Antibody Fv substitutions against the Paenibacillus larvae head-tail connector protein

The target is the head-tail connector protein of Paenibacillus larvae.

Target sequence: GDQTLSTLLESAKEYLANTGVKESNNYLYKLAVMVWVSIYYEMDDRTLDKLKQSLQTMILQLREVPAT

Starting Fv, numbered sequentially along each chain: VH: EVQLQESGPSLVKPSQTLSLTCSVTGVSITKRDWNWIRKFPGNKFEYMGYIDNAGWTNYNPSLKSRISFTRDTSKNQFYLKLNSVTTEDTATYYCAIMPEFIWGAGTTVTVSS VL: DVVMTQSPVSLPVSLGDQASISCRSSQSLVTVNGNSNLHWFLQKPGQSPKLLIYKASNRYSGVPDRFSGSGSGTDFTFKISRVEAEDLGVYFCFQGLTLPLTFGGGTKLEIK

Predicted complex (target, then binder):
């Protein structure tokens, strides 16, 4: 899976948008994208759980509530 | 217009499993985070957790051994199961979307012999 | 868990009065973006919760100007400048920064 990196990056952005996190140049946003992609390749259950926890923490930091 | 509606039994006996359904219209449950929240007598809310747009779950640690969420994307519904209930689980149960802060009307569940 | 302490528990008012409600968190609610992930909502009897103020000071769409929020970090205040009959109900704060999300104990706004 090689051409899939571009597809995975777009999927990560879509996932984050659906949680209420807008795309930005913020370094934390970029890290969240990379953590999501890392989850895709992770095989160890404990590491996977830690990655998901890290991602959720980033989402709560970055998330916006719709104003309108 | 997005709407959420809780359904399930109003009375459950101690030690049984509580099963609730949230039916969603106006948006696909493959978008957003889908939450369960309950309100105890005395105006105390407890966040129970969510199932997200990809089907991943996150549970309040206080309930982790007893709770599970699932979904059926074809019916646009998501579900709560709470095992081994006691009278302390008596509450009004809500499903909700975050971050939009849209809640169902709630369903009151009494746990009693 | 982040503890949310809300006061008063009951707030009797006359119509037209100002109302003020306090919420304190056991931990700072400041995000990396500098805002505070503290929100206020109202629940009227028989109705679902309705969001009023998000991120401490922002009015949600359709919420009248008489509602406002202020504060940051751990200390927050919600105010109604002139209470109307439609404002009666139970007001709650909640924090959205750390799972599990946690809520204040509520303030019942009622007529004297």

All structures and changes in binding described here are predicted, not measured.

1. For target binding, light-chain N33V is predicted to be neutral. Asn33 in CDR-L1 hydrogen-bonds to target Asn26, whereas valine only grazes it, so this bond appears dispensable. The starting design is kept.

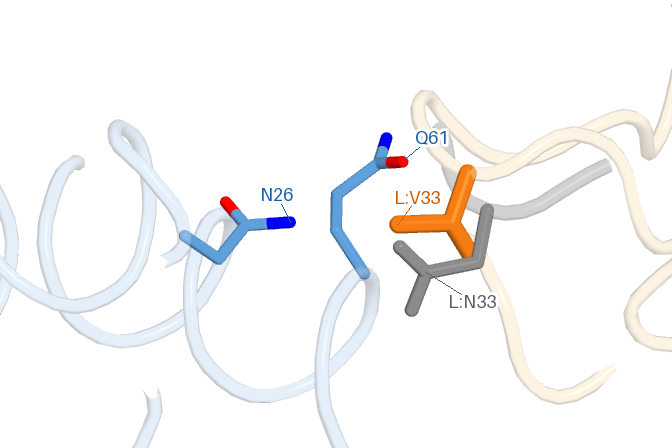
Light-chain N33V near target Asn26 and Gln61, with the old side chain gray, the new one orange and target residues blue. Dashes in these pictures mark polar contacts in a single prediction; only those that persist from model to model count as bonds in the text.

2. Relative to the starting design, heavy-chain T30L and P99K with light-chain T31N seem to disfavor complex formation in the model. Pro99 in CDR-H3 rests on target Gly20, Arg63 and Pro66; lysine keeps only Gly20 of these and reaches Ala17, Asn18 and Ala67. The other substituted positions remain peripheral, while light-chain Val32 loses its backbone hydrogen bond to target Gln61. No single cause is isolated, and the set is dropped.

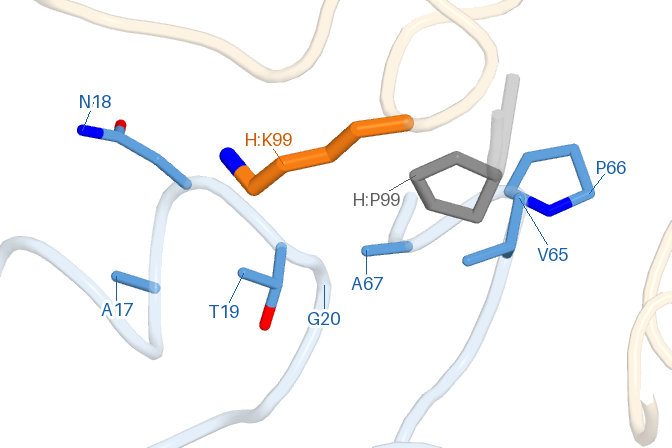
Heavy-chain P99K with target Ala17 to Gly20 and Val65 to Ala67.

3. Predicted binding under heavy-chain Y50I and A54V with light-chain G96A is improved. In CDR-H2, Ile50 gives up the tyrosine's hydrogen bond to target Gln56, and Val54 offers more nonpolar surface against target Tyr15. Light-chain Ala96, like glycine, only skims target Leu60. Heavy-chain Asp33 gains target Thr19, but several neighboring contacts disappear, leaving no clear explanation. All three are carried forward.

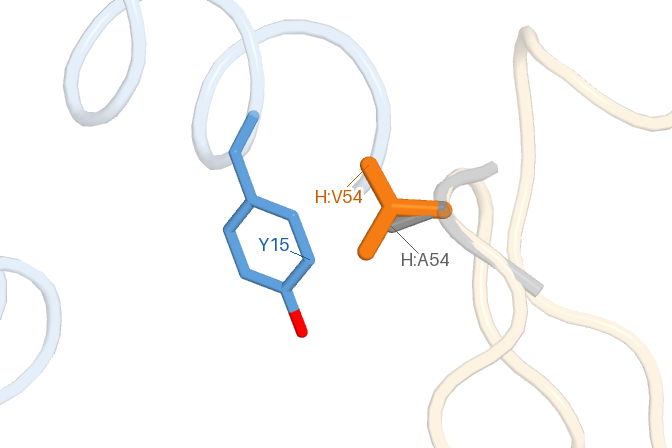
Heavy-chain A54V beside target Tyr15.

4. Light-chain N33V, on this new background, is predicted to leave the interaction essentially unchanged. Asparagine and valine both make only marginal contact with target Asn26, although light-chain Val32 regains its packing on target Leu28. The substitution is not adopted.

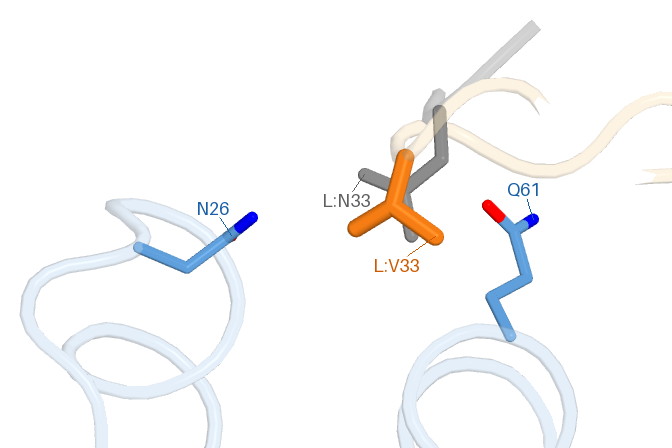
Light-chain N33V near target Asn26 and Gln61.

5. Heavy-chain D33N with light-chain N33V is predicted to be detrimental to binding. In CDR-H1, asparagine preserves the packing on target Thr19 but cannot form the aspartate's salt bridge with target Arg63. Because N33V alone is neutral on this background, the missing charge is the likely cause. The pair is discarded.

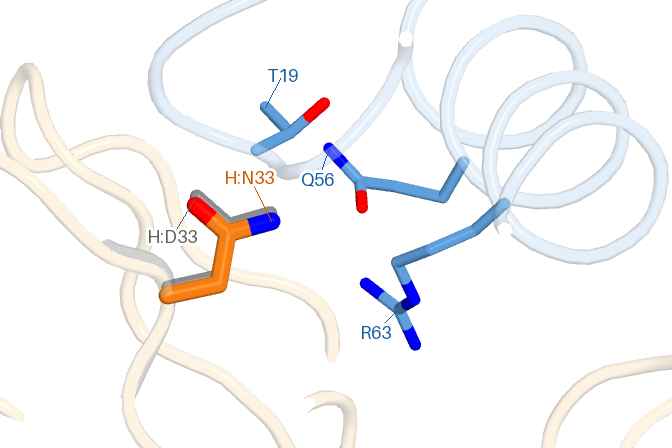
Heavy-chain D33N with target Thr19, Gln56 and Arg63.

6. Against the best design so far, light-chain V32S appears to disfavor the modelled complex. The backbone hydrogen bond to target Gln61 is lost, and serine only brushes that residue and target Leu28. A branched, nonpolar side chain may help seat CDR-L1 for this bond. Val32 stays.

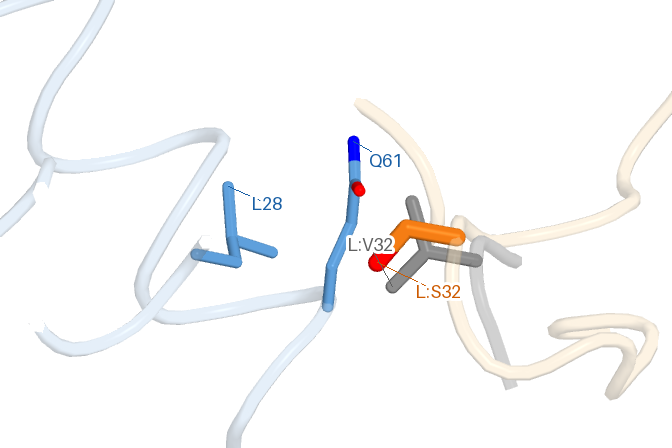
Light-chain V32S with target Leu28 and Gln61.

7. Computed binding under heavy-chain W56Q is impaired. Trp56 in CDR-H2 lies against target Tyr15, Trp36, Ile39 and Lys52, whereas glutamine retains only a faint contact with Lys52. This largely hydrophobic patch probably needs the broad indole ring to cover it. Trp56 stays.

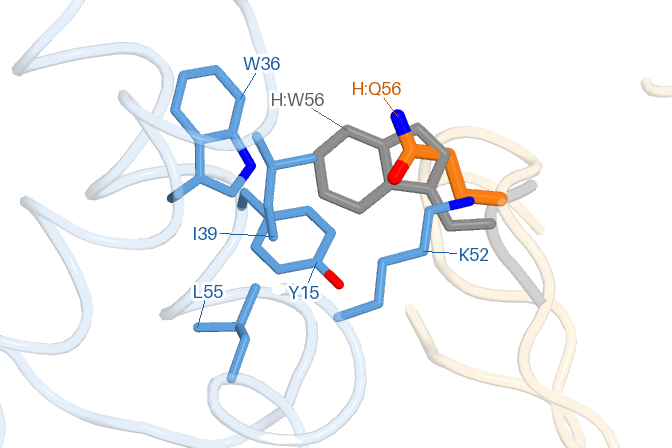
Heavy-chain W56Q with target Tyr15, Trp36, Ile39, Lys52 and Leu55.

8. Light-chain Y54W and Y60N together leave the predicted interaction about the same. The larger ring at framework position 54 extends from target Val65 to Glu64 and Pro66, while position 60 stays marginal. Heavy-chain Lys31 gains a salt bridge with target Glu14, but heavy-chain Pro99 loses target Pro66 and light-chain Leu97 loses target Gln61. These changes may cancel, and neither substitution is kept.

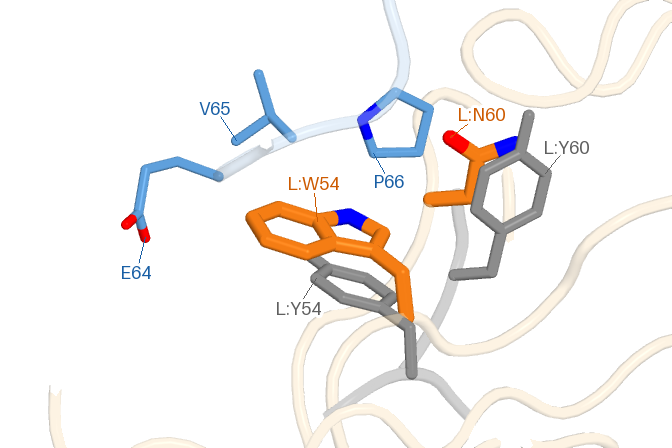
Light-chain Y54W and Y60N with target Glu64, Val65 and Pro66.

9. Heavy-chain F101W is predicted to be beneficial for binding. Neither ring makes a lasting target contact from this CDR-H3 position, so the effect is presumably indirect. Heavy-chain Arg32 and Asn58 gain hydrogen bonds to target Asn18 and Gln56, respectively, while some contacts with target Tyr15 and Thr19 are lost. Trp101 joins the best design so far.

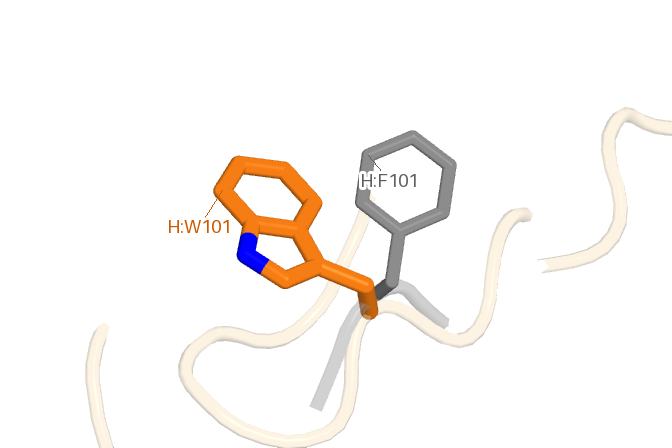
Heavy-chain F101W, with no target residue close enough to be drawn.

10. Relative to that design, light-chain N33V with N35D seems to favor complex formation in the model. Val33 only grazes target Asn26, and position 35 has no stable target contact before or after. In the heavy chain, Lys31 pairs with target Glu14, Asp33 regains target Thr19 and Asn53 again bonds to the target Tyr15 backbone, while the hydrogen bonds gained in round 9 vanish. The earlier neutrality of N33V points toward Asp35 or the combination, but local contacts do not explain the gain. Both are carried forward.

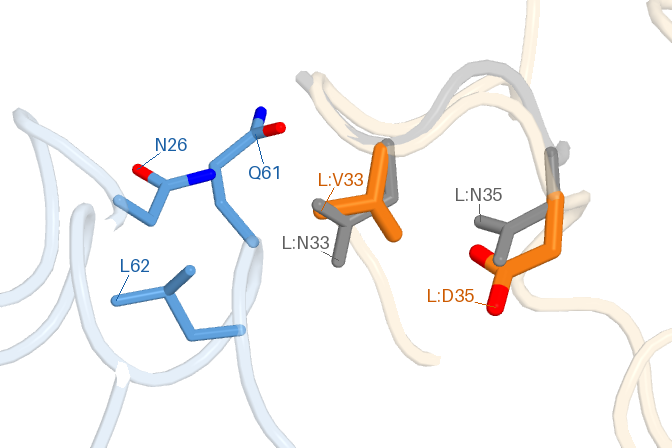
Light-chain N33V and N35D with target Asn26, Gln61 and Leu62.

11. Predicted binding under heavy-chain R32K with light-chain S61I is impaired. Lysine, like arginine, only skims target Asn18, and the light contact at position 61 shifts from target Thr68 to Ala67. Heavy-chain Pro99 loses target Thr19, but these small changes give no clear cause. Neither is kept.

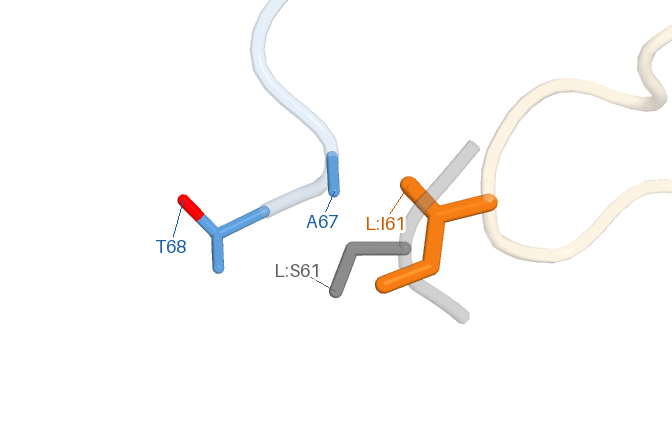
Light-chain S61I near target Ala67 and Thr68.

12. Heavy-chain V54K with M98W is predicted to weaken the interaction. Lys54 still lies on target Tyr15 but brings a charge to a largely nonpolar surface. In CDR-H3, Trp98 loses the close fit of the flexible methionine against target Arg63. Either could outweigh the packing gained elsewhere on target Leu60 and Val65, and both are dropped.

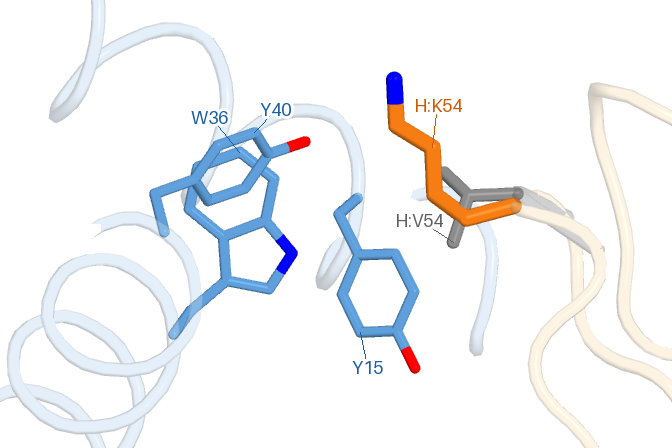
Heavy-chain V54K with target Tyr15, Trp36 and Tyr40.

13. Heavy-chain N53Y and P99L with light-chain V30L are predicted to be strongly detrimental. Beforehand, Asn53 bonds to the target Tyr15 backbone and contacts Asn18, Pro99 nestles among target Thr19, Gly20, Arg63 and Pro66, and Val30 has no regular contact. The variant cannot be placed reliably on the target, so its contacts are unknown. Bulkier residues may not fit the two heavy-chain sites. The set is discarded.

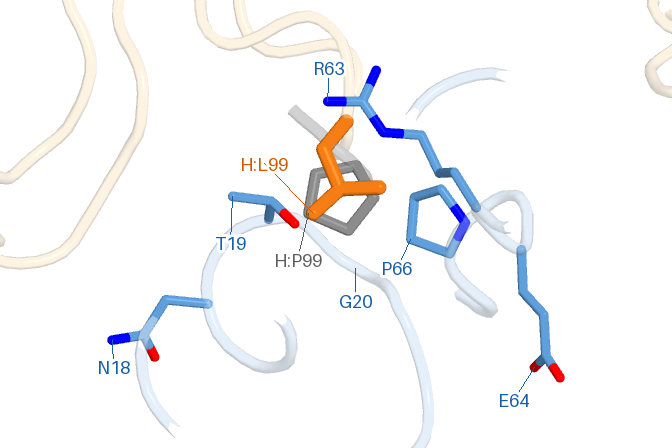
Heavy-chain P99L with target Asn18 to Gly20, Arg63, Glu64 and Pro66.

14. Compared with the best design so far, heavy-chain K31N with I50T appears to disfavor the modelled complex. Asn31 cannot maintain the salt bridge to target Glu14, and Thr50 loses the isoleucine's faint contact with target Gln56. Packing on target Thr19 and Gly20 also recedes, although heavy-chain Arg32 bonds to target Asn18 again. The lost charge is a plausible but unisolated cause. Neither is kept.

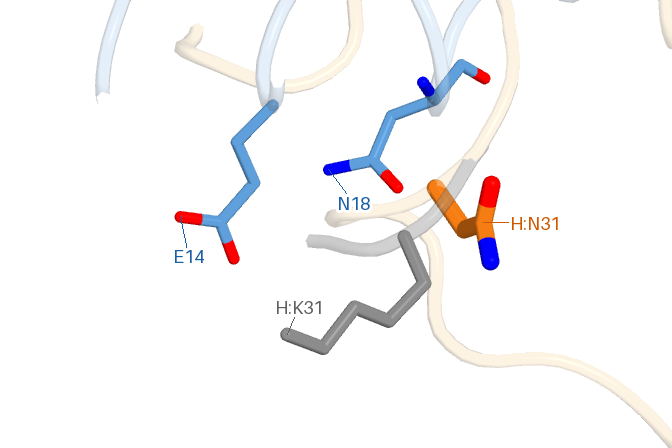
Heavy-chain K31N with target Glu14 and Asn18.

15. Computed binding under heavy-chain V54A and M98Y with light-chain V32I is impaired. Ala54 still meets target Tyr15, Tyr98 packs against target Arg63, and Ile32 keeps the valine's contacts with target Leu28 and Gln61. The contacts therefore do not account for the decline. The set is dropped.

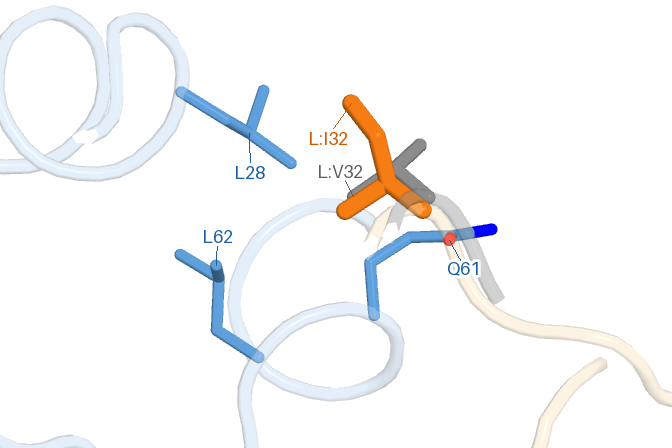
Light-chain V32I with target Leu28, Gln61 and Leu62.

16. Heavy-chain R32K and D33G with light-chain L97G are predicted to weaken the interaction greatly. Gly33 loses both target Thr19 and the salt bridge to target Arg63, and the heavy-chain Lys31 pairing with target Glu14 also disappears. In CDR-L3, Gly97 trades packing on target Gln61 for a backbone hydrogen bond, while Lys32 bonds through its backbone to target Asn18. The result agrees with round 5 on Asp33, though the other substitutions may contribute. None is retained.

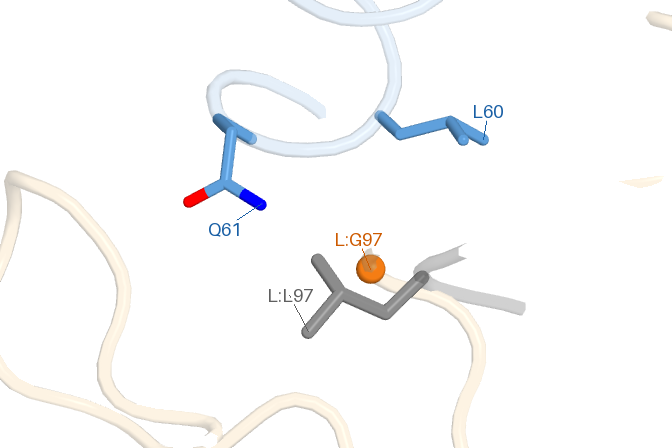
Light-chain L97G with target Leu60 and Gln61.

17. Heavy-chain D52F with light-chain L97H is predicted to be strongly detrimental. Asp52 hydrogen-bonds to target Tyr15; phenylalanine cannot, and lies against target Gln56 instead, while heavy-chain Trp56 also loses Tyr15. His97 replaces the leucine's packing on target Gln61 with a hydrogen bond. Disruption around Tyr15 is plausible, but both Leu97 replacements occur in strongly disfavored variants, so that position may matter too. The pair is discarded.

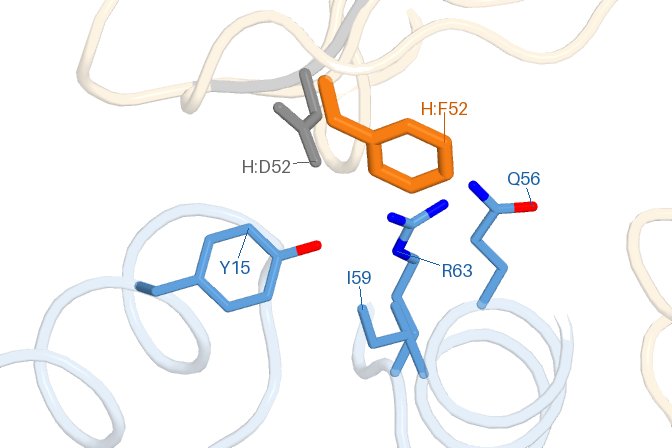
Heavy-chain D52F with target Tyr15, Gln56, Ile59 and Arg63.

The best design overall comes from round 10 and carries heavy-chain Y50I, A54V and F101W with light-chain N33V, N35D and G96A. It is predicted to bind far better than the starting design, with moderate confidence in the modelled interface.

Final sequence: VH: EVQLQESGPSLVKPSQTLSLTCSVTGVSITKRDWNWIRKFPGNKFEYMGIIDNVGWTNYNPSLKSRISFTRDTSKNQFYLKLNSVTTEDTATYYCAIMPEWIWGAGTTVTVSS VL: DVVMTQSPVSLPVSLGDQASISCRSSQSLVTVVGDSNLHWFLQKPGQSPKLLIYKASNRYSGVPDRFSGSGSGTDFTFKISRVEAEDLGVYFCFQALTLPLTFGGGTKLEIK

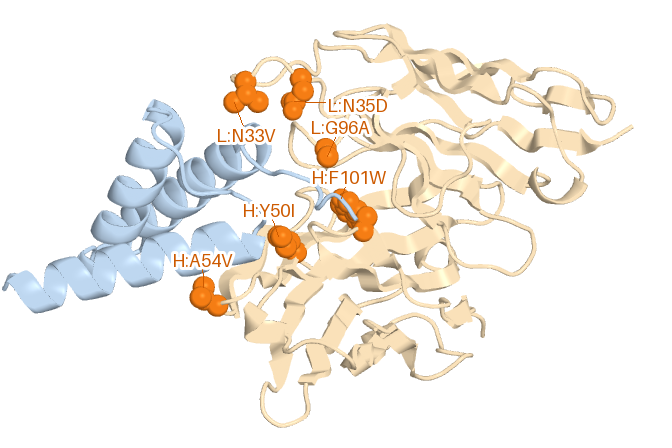
The final complex, with the target pale blue, the binder pale orange and side chains that differ from the start as orange spheres.

For this target, the predictions most clearly favor a large aromatic residue at heavy-chain 56 over the target's Tyr15, Trp36 and Ile39 patch, a negative charge at heavy-chain 33 facing target Arg63, and valine at light-chain 32 beside target Leu28 and Gln61. Polar replacements at the two hydrophobic sites, and loss of that charge, are disfavored.

Evidence from combined substitutions is less specific. In the heavy chain, it supports Lys31 opposite target Glu14, compact polar Asp52 and Asn53 with nonpolar Val54 around target Tyr15, and Met98 and Pro99 against target Arg63. In the light chain, it supports Leu97 on target Gln61. The predictions argue against adding bulk at heavy-chain 52, 53, 98 or 99, or trading established packing for new hydrogen bonds. They also favor heavy-chain Trp101 and the light-chain Val33 and Asp35 pair, although these residues make little or no direct contact with the target.